The surface this binder covered on a putative pre-16S rRNA nuclease from Erysipelotrichaceae had two parts: a loop where polar and hydrophobic residues sat side by side, and a neighboring, largely helical stretch mixing aliphatic side chains with charged ones. The binder was a 69-residue miniprotein that met this surface with two helices. All structures and binding outcomes here were computed, and none was measured in an experiment.

Target sequence: MKKYLGLDLGSVTCGVSWSDTGFIAGTVKTIRFQPDDYDSALDQILMLCREMNPDQIVLGLPLLENGDAAERAQICMEFGKQLEQEAGIPVFLQDERNTTQESEAIMLDLDISRKHRKKKIDQLAAVAILQRYLDTQVK

Starting binder: MKLTKQDIIKIKKEFRKNSKTELEIAEEQTKEEGGADAPKDNLRFALYLIKQQKIKLLELIRLYIKQNQ

Computed backbone of the complex, before any changes:
């Protein structure tokens, strides 16, 4: 069974998820860094890679349909290339625009409340990203 | 894809450990924020993830059983 590390890279945090089996994702931690300090994020993720020794890394790709995420997506793509080079571990980009599963999550948020801005727990978001990737690998 | 009995045992253990941690994190964040609606949202999101992962686990178990008939 292959081991997977999942990443949800933001501007100040990175949610981290993991799977030992390649079938079921779980939470690890939230990495924190100064705004846009991706060198710090990279160093911390490289330390995790040495500790946990993943076979593959899955990085969320935050594309928005209106194109505003072009800058965010470019940052994630560049980060993924640097991570792959320095870790020596393959990095795969998971398109977060998977509308079927994302639509269900959005509907659940709407059922809960529209009055409060929902703060996504970074670790749970990283689980969702990794789980979606794992589901495409098994048929 | 051929699943072994040991594979199923390992996947079951992973699911049980991960679902416990997902709930613990959702509950911990609920206490820190203190908002009535925000706590329910985090917990509902965790429960949704666990439900989807349980469906996946059950599919793998059915596949294992089918492969060994």
């Amino acid at each position: 069974m292959k081991k997977y590390l999942g990443l949800d890279l933001g501007s100040v945090t990175c949610g981290v998820s993991w799977s030992d089996t390649g079938f079921i994702a779980g939470t690890v931690k939230t990495i924190r860094f100064q705004p846009d300090d991706y060198d710090s994020a990279l160093d911390q993720i490289l330390m995790l890679c040495r500790e946990m020794n993943p076979d593959q890394i899955v990085l969320g790709l935050p594309l928005l349909e209106n194109g505003d995420a072009a800058e965010r997506a470019q940052i994630c793509m560049e980060f993924g290339k640097q991570l792959e080079q320095e870790a020596g571990i393959p990095v795969f980009l998971q398109d977060e625009r998977n509308t079927t599963q994302e639509s269900e999550a959005i509907m659940l948020d709407l059922d809960i409340s529209r009055k409060h801005r929902k703060k996504k727990i970074d670790q749970l978001a990283a689980v969702a990203i990794l789980q979606r990737y794992l589901d495409t690998q098994v048929k | 894809m051929k699943l072994t009995k040991q594979d199923i045992i390992k996947i079951k253990k992973e699911f049980r450990k991960n679902s416990k941690t997902e709930l613990e994190i959702a509950e911990e964040q609920t206490k820190e924020e203190g908002g009535a609606d925000a706590p329910k949202d985090n917990l509902r999101f965790a429960l949704y993830l666990i439900k989807q992962q349980k469906i996946k686990l059950l599919e793998l178990i059915r596949l294992y059983i089918k492969q060994n008939q």

Each round made substitutions in the parent sequence, meaning the best design up to that point.

Round 1 tried D37S/L60E, and computed binding went down sharply. Both positions lay in the binder's second helix. D37 had hydrogen bonded to target H116, whereas serine found no lasting partner. L60 had rested against target F23; glutamate instead touched target V138 and sat near target D135, probably trading hydrophobic contact for repulsion.

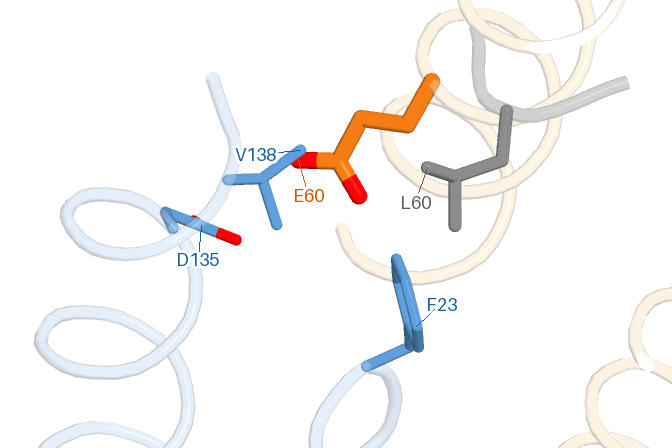
L60E beside target F23, D135 and V138, with the old side chain in gray, the new one in orange and target residues in blue. These views use one predicted model apiece and draw its polar contacts as dashes; the description keeps to bonds found in a majority of the models.

With D37F/R44M in round 2, computed binding held level, and the parent sequence stayed. The binder gave up the bond from D37 to target H116 and the contact from R44 to target I112, and neither new side chain engaged the target steadily. Those two interactions seemed dispensable here.

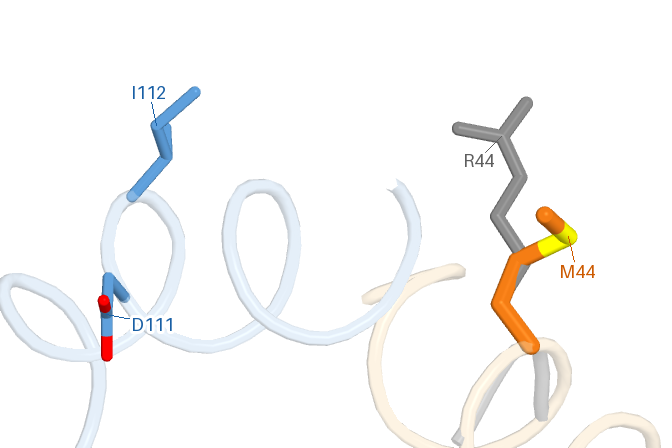
R44M with target D111 and I112.

Round 3, R44M/L49E/K56R, also left computed binding about the same and was not kept. R56 preserved the lysine's salt bridge to target D135 and hydrogen bonded to the backbone of target F23. M44 only brushed target L110, and E49 lost most of the leucine's packing against target L124, V127 and A128. Gains and losses may have canceled.

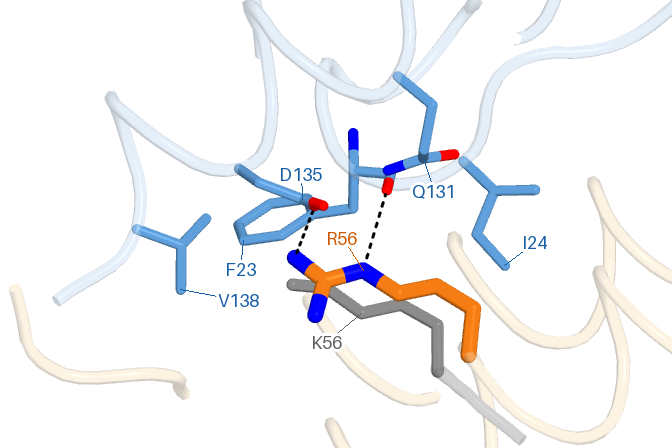
K56R among target F23, I24, Q131 and D135.

E14V/L49P, in round 4, sent computed binding far down, and the binder could not be placed reliably. In the first helix, E14 had hydrogen bonded to target D20 and T21, which a valine side chain cannot do. Proline could also have distorted the second helix, so either substitution might have been responsible.

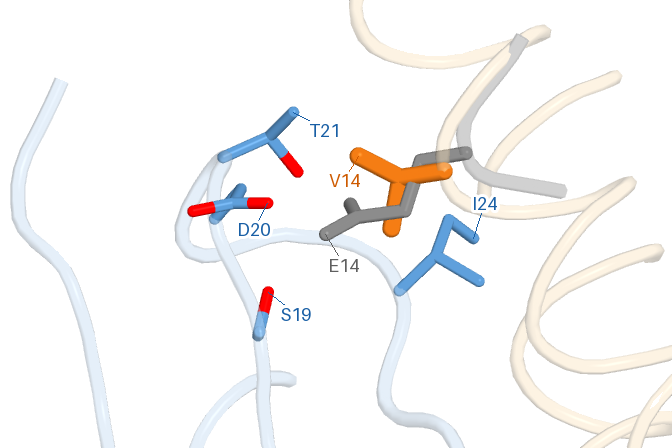
E14V, laid onto the parent's pose, near target S19, D20, T21 and I24.

Round 5 combined M1Q/E14Q/R44K, and computed binding fell steeply. Q14 still hydrogen bonded to target D20 and T21, but no longer to their backbone. Q1 lost the methionine's contacts with target F23 and V138, while K44 stayed against target I112. Glutamate's charged carboxylate may have suited the loop backbone better than a neutral amide.

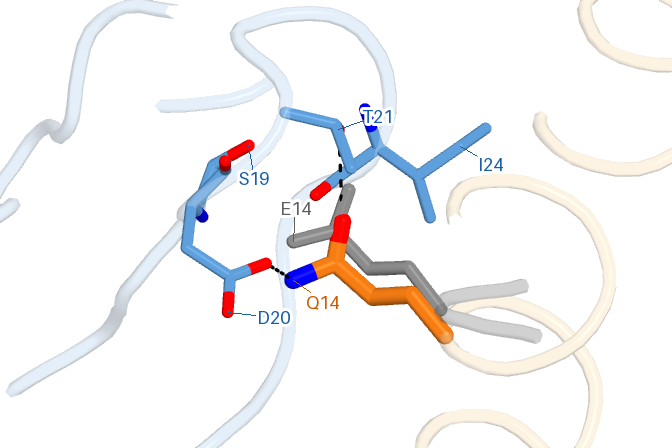
E14Q beside target S19, D20, T21 and I24.

In round 6, E14V/L60F brought a large drop in computed binding. F60 lay against target F23 as leucine had, but V14 merely touched target T21, without the glutamate's hydrogen bonds. With no proline involved this time, position 14 looked the likelier cause.

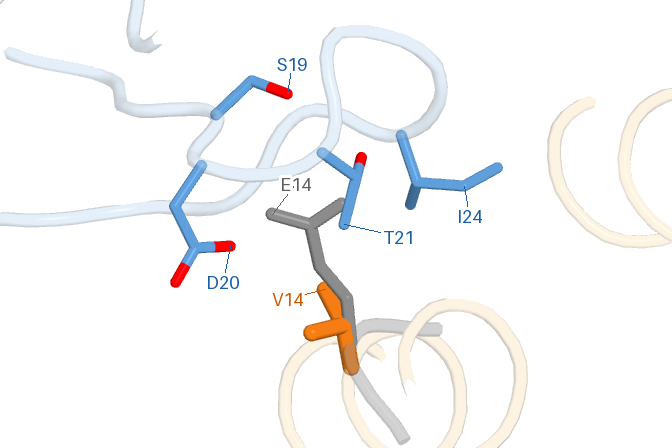
E14V with target S19, D20, T21 and I24.

Round 7 introduced A26K/Q52N. Computed binding went far down, leaving no trustworthy arrangement of the complex. Binder A26 had only grazed target I121, and binder Q52 had no stable partner, so the old contacts did not explain the loss.

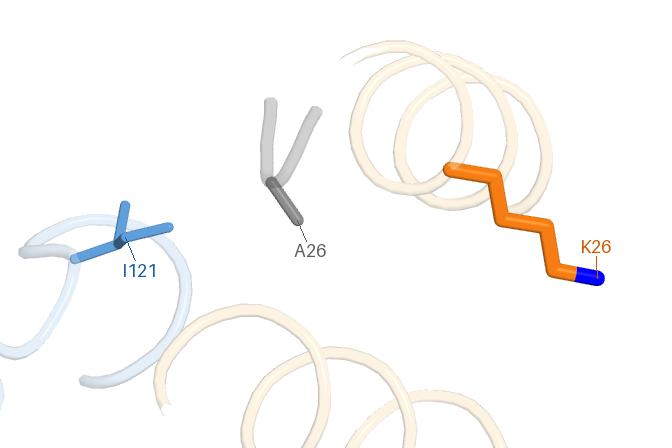
A26K, overlaid on the parent's pose, next to target I121.

M1K/E14F/D41K lowered computed binding greatly in round 8. F14 spread across target T21, I24, A25 and G26, but its ring could not replace the hydrogen bonds. Neither lysine held on to the target, whereas binder M1 had touched target F23 and V138, and binder D41 target I112. The salt bridge from K56 to target D135 disappeared too.

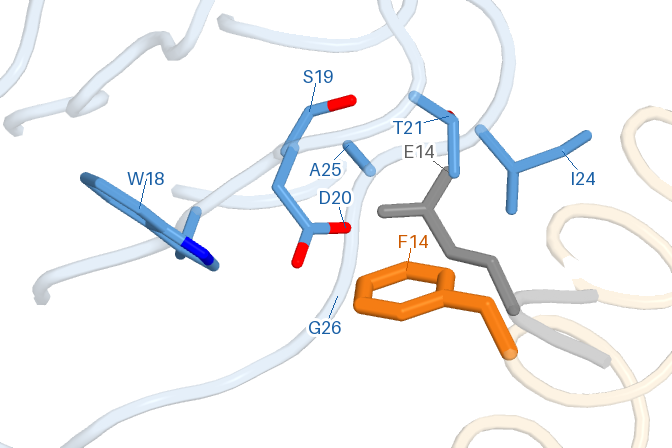
E14F against target T21, I24, A25 and G26.

Round 9 tested K10E/E22T/D37E, and computed binding went up, making this the parent sequence. The substituted residues all lost contact: E10 drew away from target M1 and T21, T22 only skimmed target T27 and L124, and E37 let go of target H116.

The gains appeared elsewhere. Binder E14 added a hydrogen bond to the backbone of target I24, K17 formed a salt bridge with target D20, and N42 met target K120. The binder may have settled more favorably overall, though no single substitution could be credited.

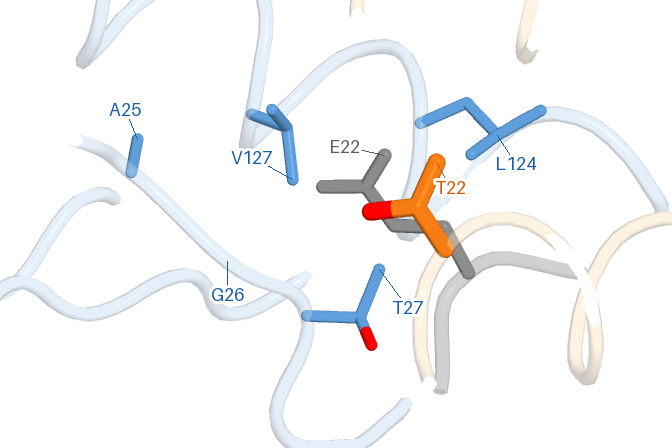
E22T near target T27, L124 and V127.

From that parent, round 10 made E14S/Q29N/R44K, and computed binding dropped sharply. Serine was presumably too short to reproduce the bonds from E14 to target S19, D20, T21 and I24. Position 29 exchanged a bond to the backbone of target K119 for contact with target I121, while K44 remained against target L110.

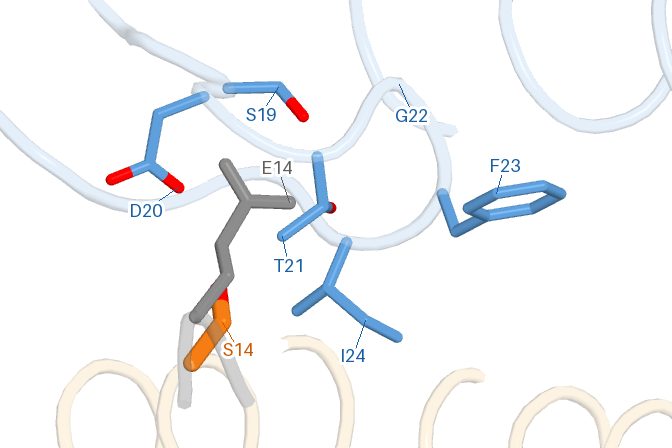
E14S beside the target stretch from S19 to I24.

Round 11 paired E14Q/R44K, with another steep fall in computed binding. K44 touched target L110 and I112. Q14 leaned on target T21 without hydrogen bonding, and binder K17 lost its bridge to target D20. Matching glutamate's size was apparently not enough, although R44K was never tested alone.

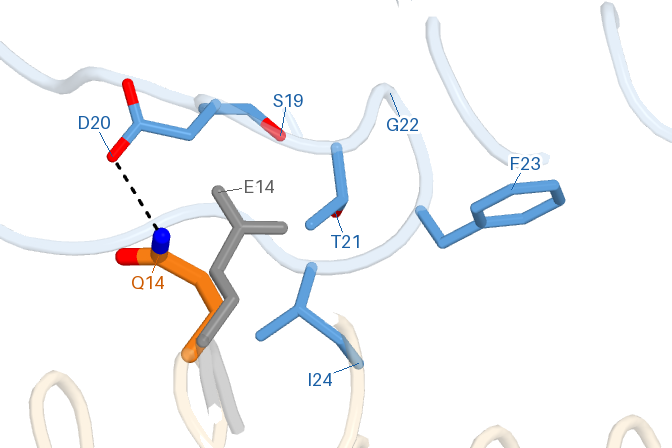
E14Q with target S19, D20, T21 and I24.

F15Y/T22E raised computed binding in round 12, and both substitutions entered the parent sequence. Position 22 returned to its original glutamate, which now hydrogen bonded to the side chain and backbone of target T27, plausibly helped by its longer reach. Y15 lost the phenylalanine's contact with target I24.

The binder also shifted, bringing its I11 onto target I24 and its E33 onto target H116. The benefit may have come from this new seating as much as from either side chain.

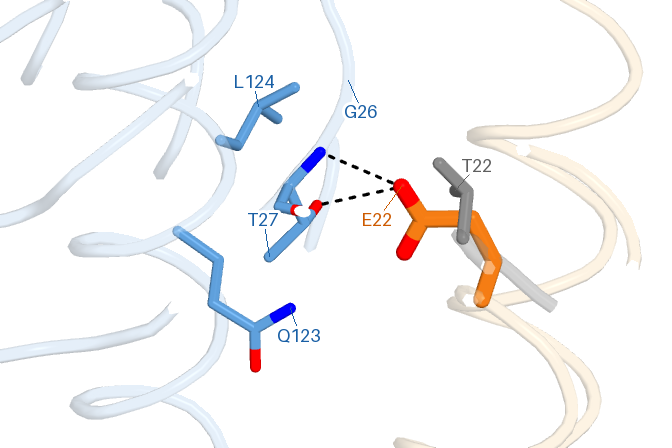
T22E among target G26, T27, Q123 and L124.

Round 13 tried E22S/E33Q/R44W, and computed binding went down a long way. S22 lost the bonds to target T27, and neutral Q33 lost a salt bridge to target K120. W44 lay against target L110 and I112, but gave up the arginine's bond to the L110 backbone and its bridge to target D111. The binder moved, perhaps because several polar anchors vanished together.

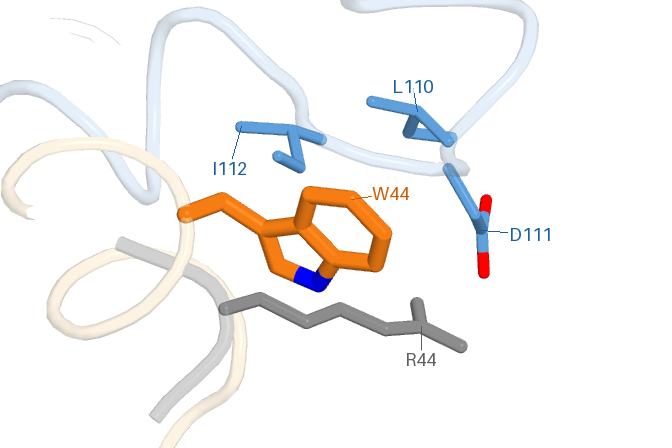
R44W beside target L110, D111 and I112.

After L49I/L60H in round 14, computed binding went down. Position 49 touched the target only lightly before and after, and H60 still met target F23. Histidine may have been too polar a partner for that ring, but the contacts gave no clear explanation.

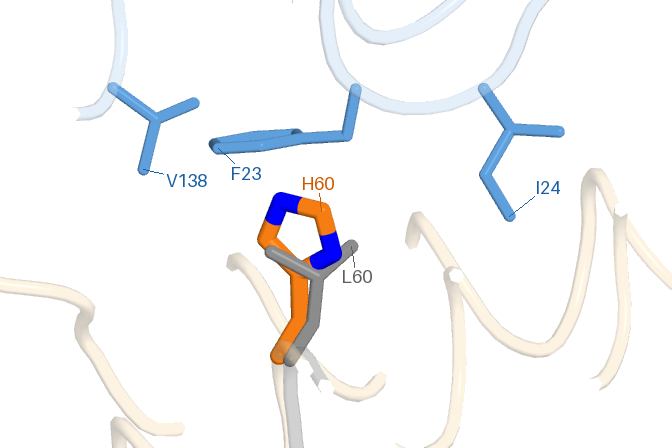
L60H with target F23, I24 and V138.

Round 15 brought R44M/K56N and a large decline in computed binding. M44 rested on target L110 and I112 without bridging to D111, and N56 reduced the salt bridge with target D135 to a hydrogen bond. The binder shifted, and its E22 released target T27. R44M had been tolerated in rounds 2 and 3, so either K56N did the damage or arginine mattered more once it reached target D111.

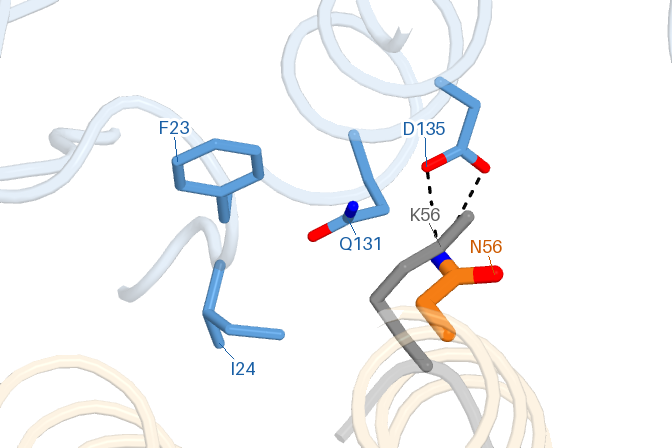
K56N near target F23, I24, Q131 and D135.

In round 16, M1D/N18L pushed computed binding far down, with no dependable placement of the binder. Its M1 had lain against target F23, an unlikely partner for aspartate. Its N18 had lightly touched target I24, A25 and G26, where leucine may have fitted poorly.

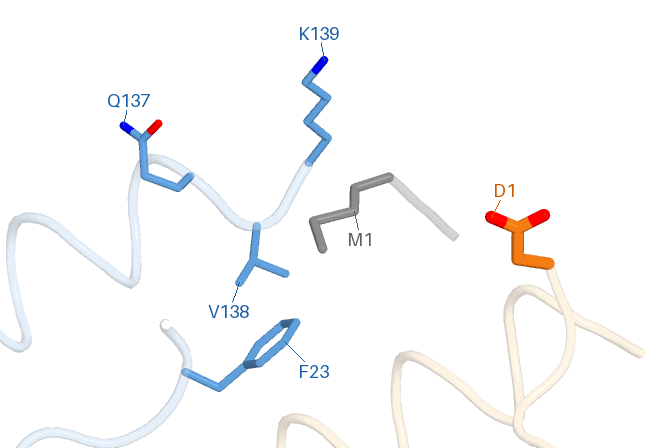
M1D, laid onto the parent's pose, near target F23, Q137, V138 and K139.

The best design overall came from round 12 and had a confidently predicted interface. It differed from the start by K10E/F15Y/D37E.

Final binder: MKLTKQDIIEIKKEYRKNSKTELEIAEEQTKEEGGAEAPKDNLRFALYLIKQQKIKLLELIRLYIKQNQ

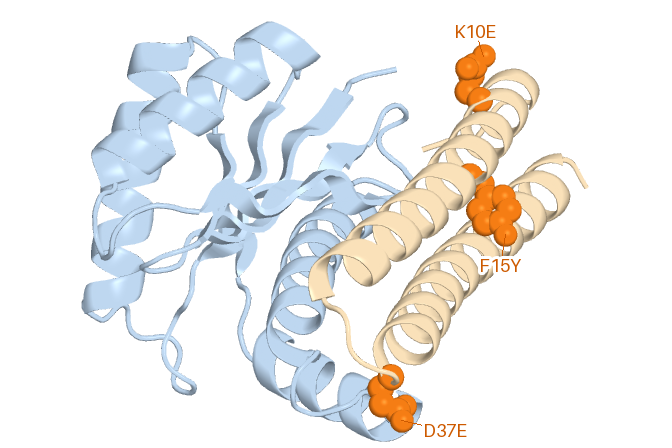
The whole final complex, with the target in pale blue, the binder in pale orange and side chains that differ from the start as orange spheres.

Above all, the predictions favored glutamate at binder position 14, hydrogen bonding to target S19, D20 and T21 despite the nearby negative charge. Every variant replacing it fared much worse, though each carried other substitutions too. Around it, they favored K17 opposite target D20, and hydrophobic side chains at binder positions 1, 11 and 60 against target F23.

Elsewhere, the preferred design used long polar side chains: E22 for target T27, E33 for target K120, and positive charges at 44 and 56 for target D111 and D135. Binder F45 and Y48 covered the helical patch around target L124, but were never varied. The predictions argued against trading those polar anchors for hydrophobic bulk or shorter neutral residues, and more tentatively against acids near target F23, lysine at binder position 26 and proline within a helix.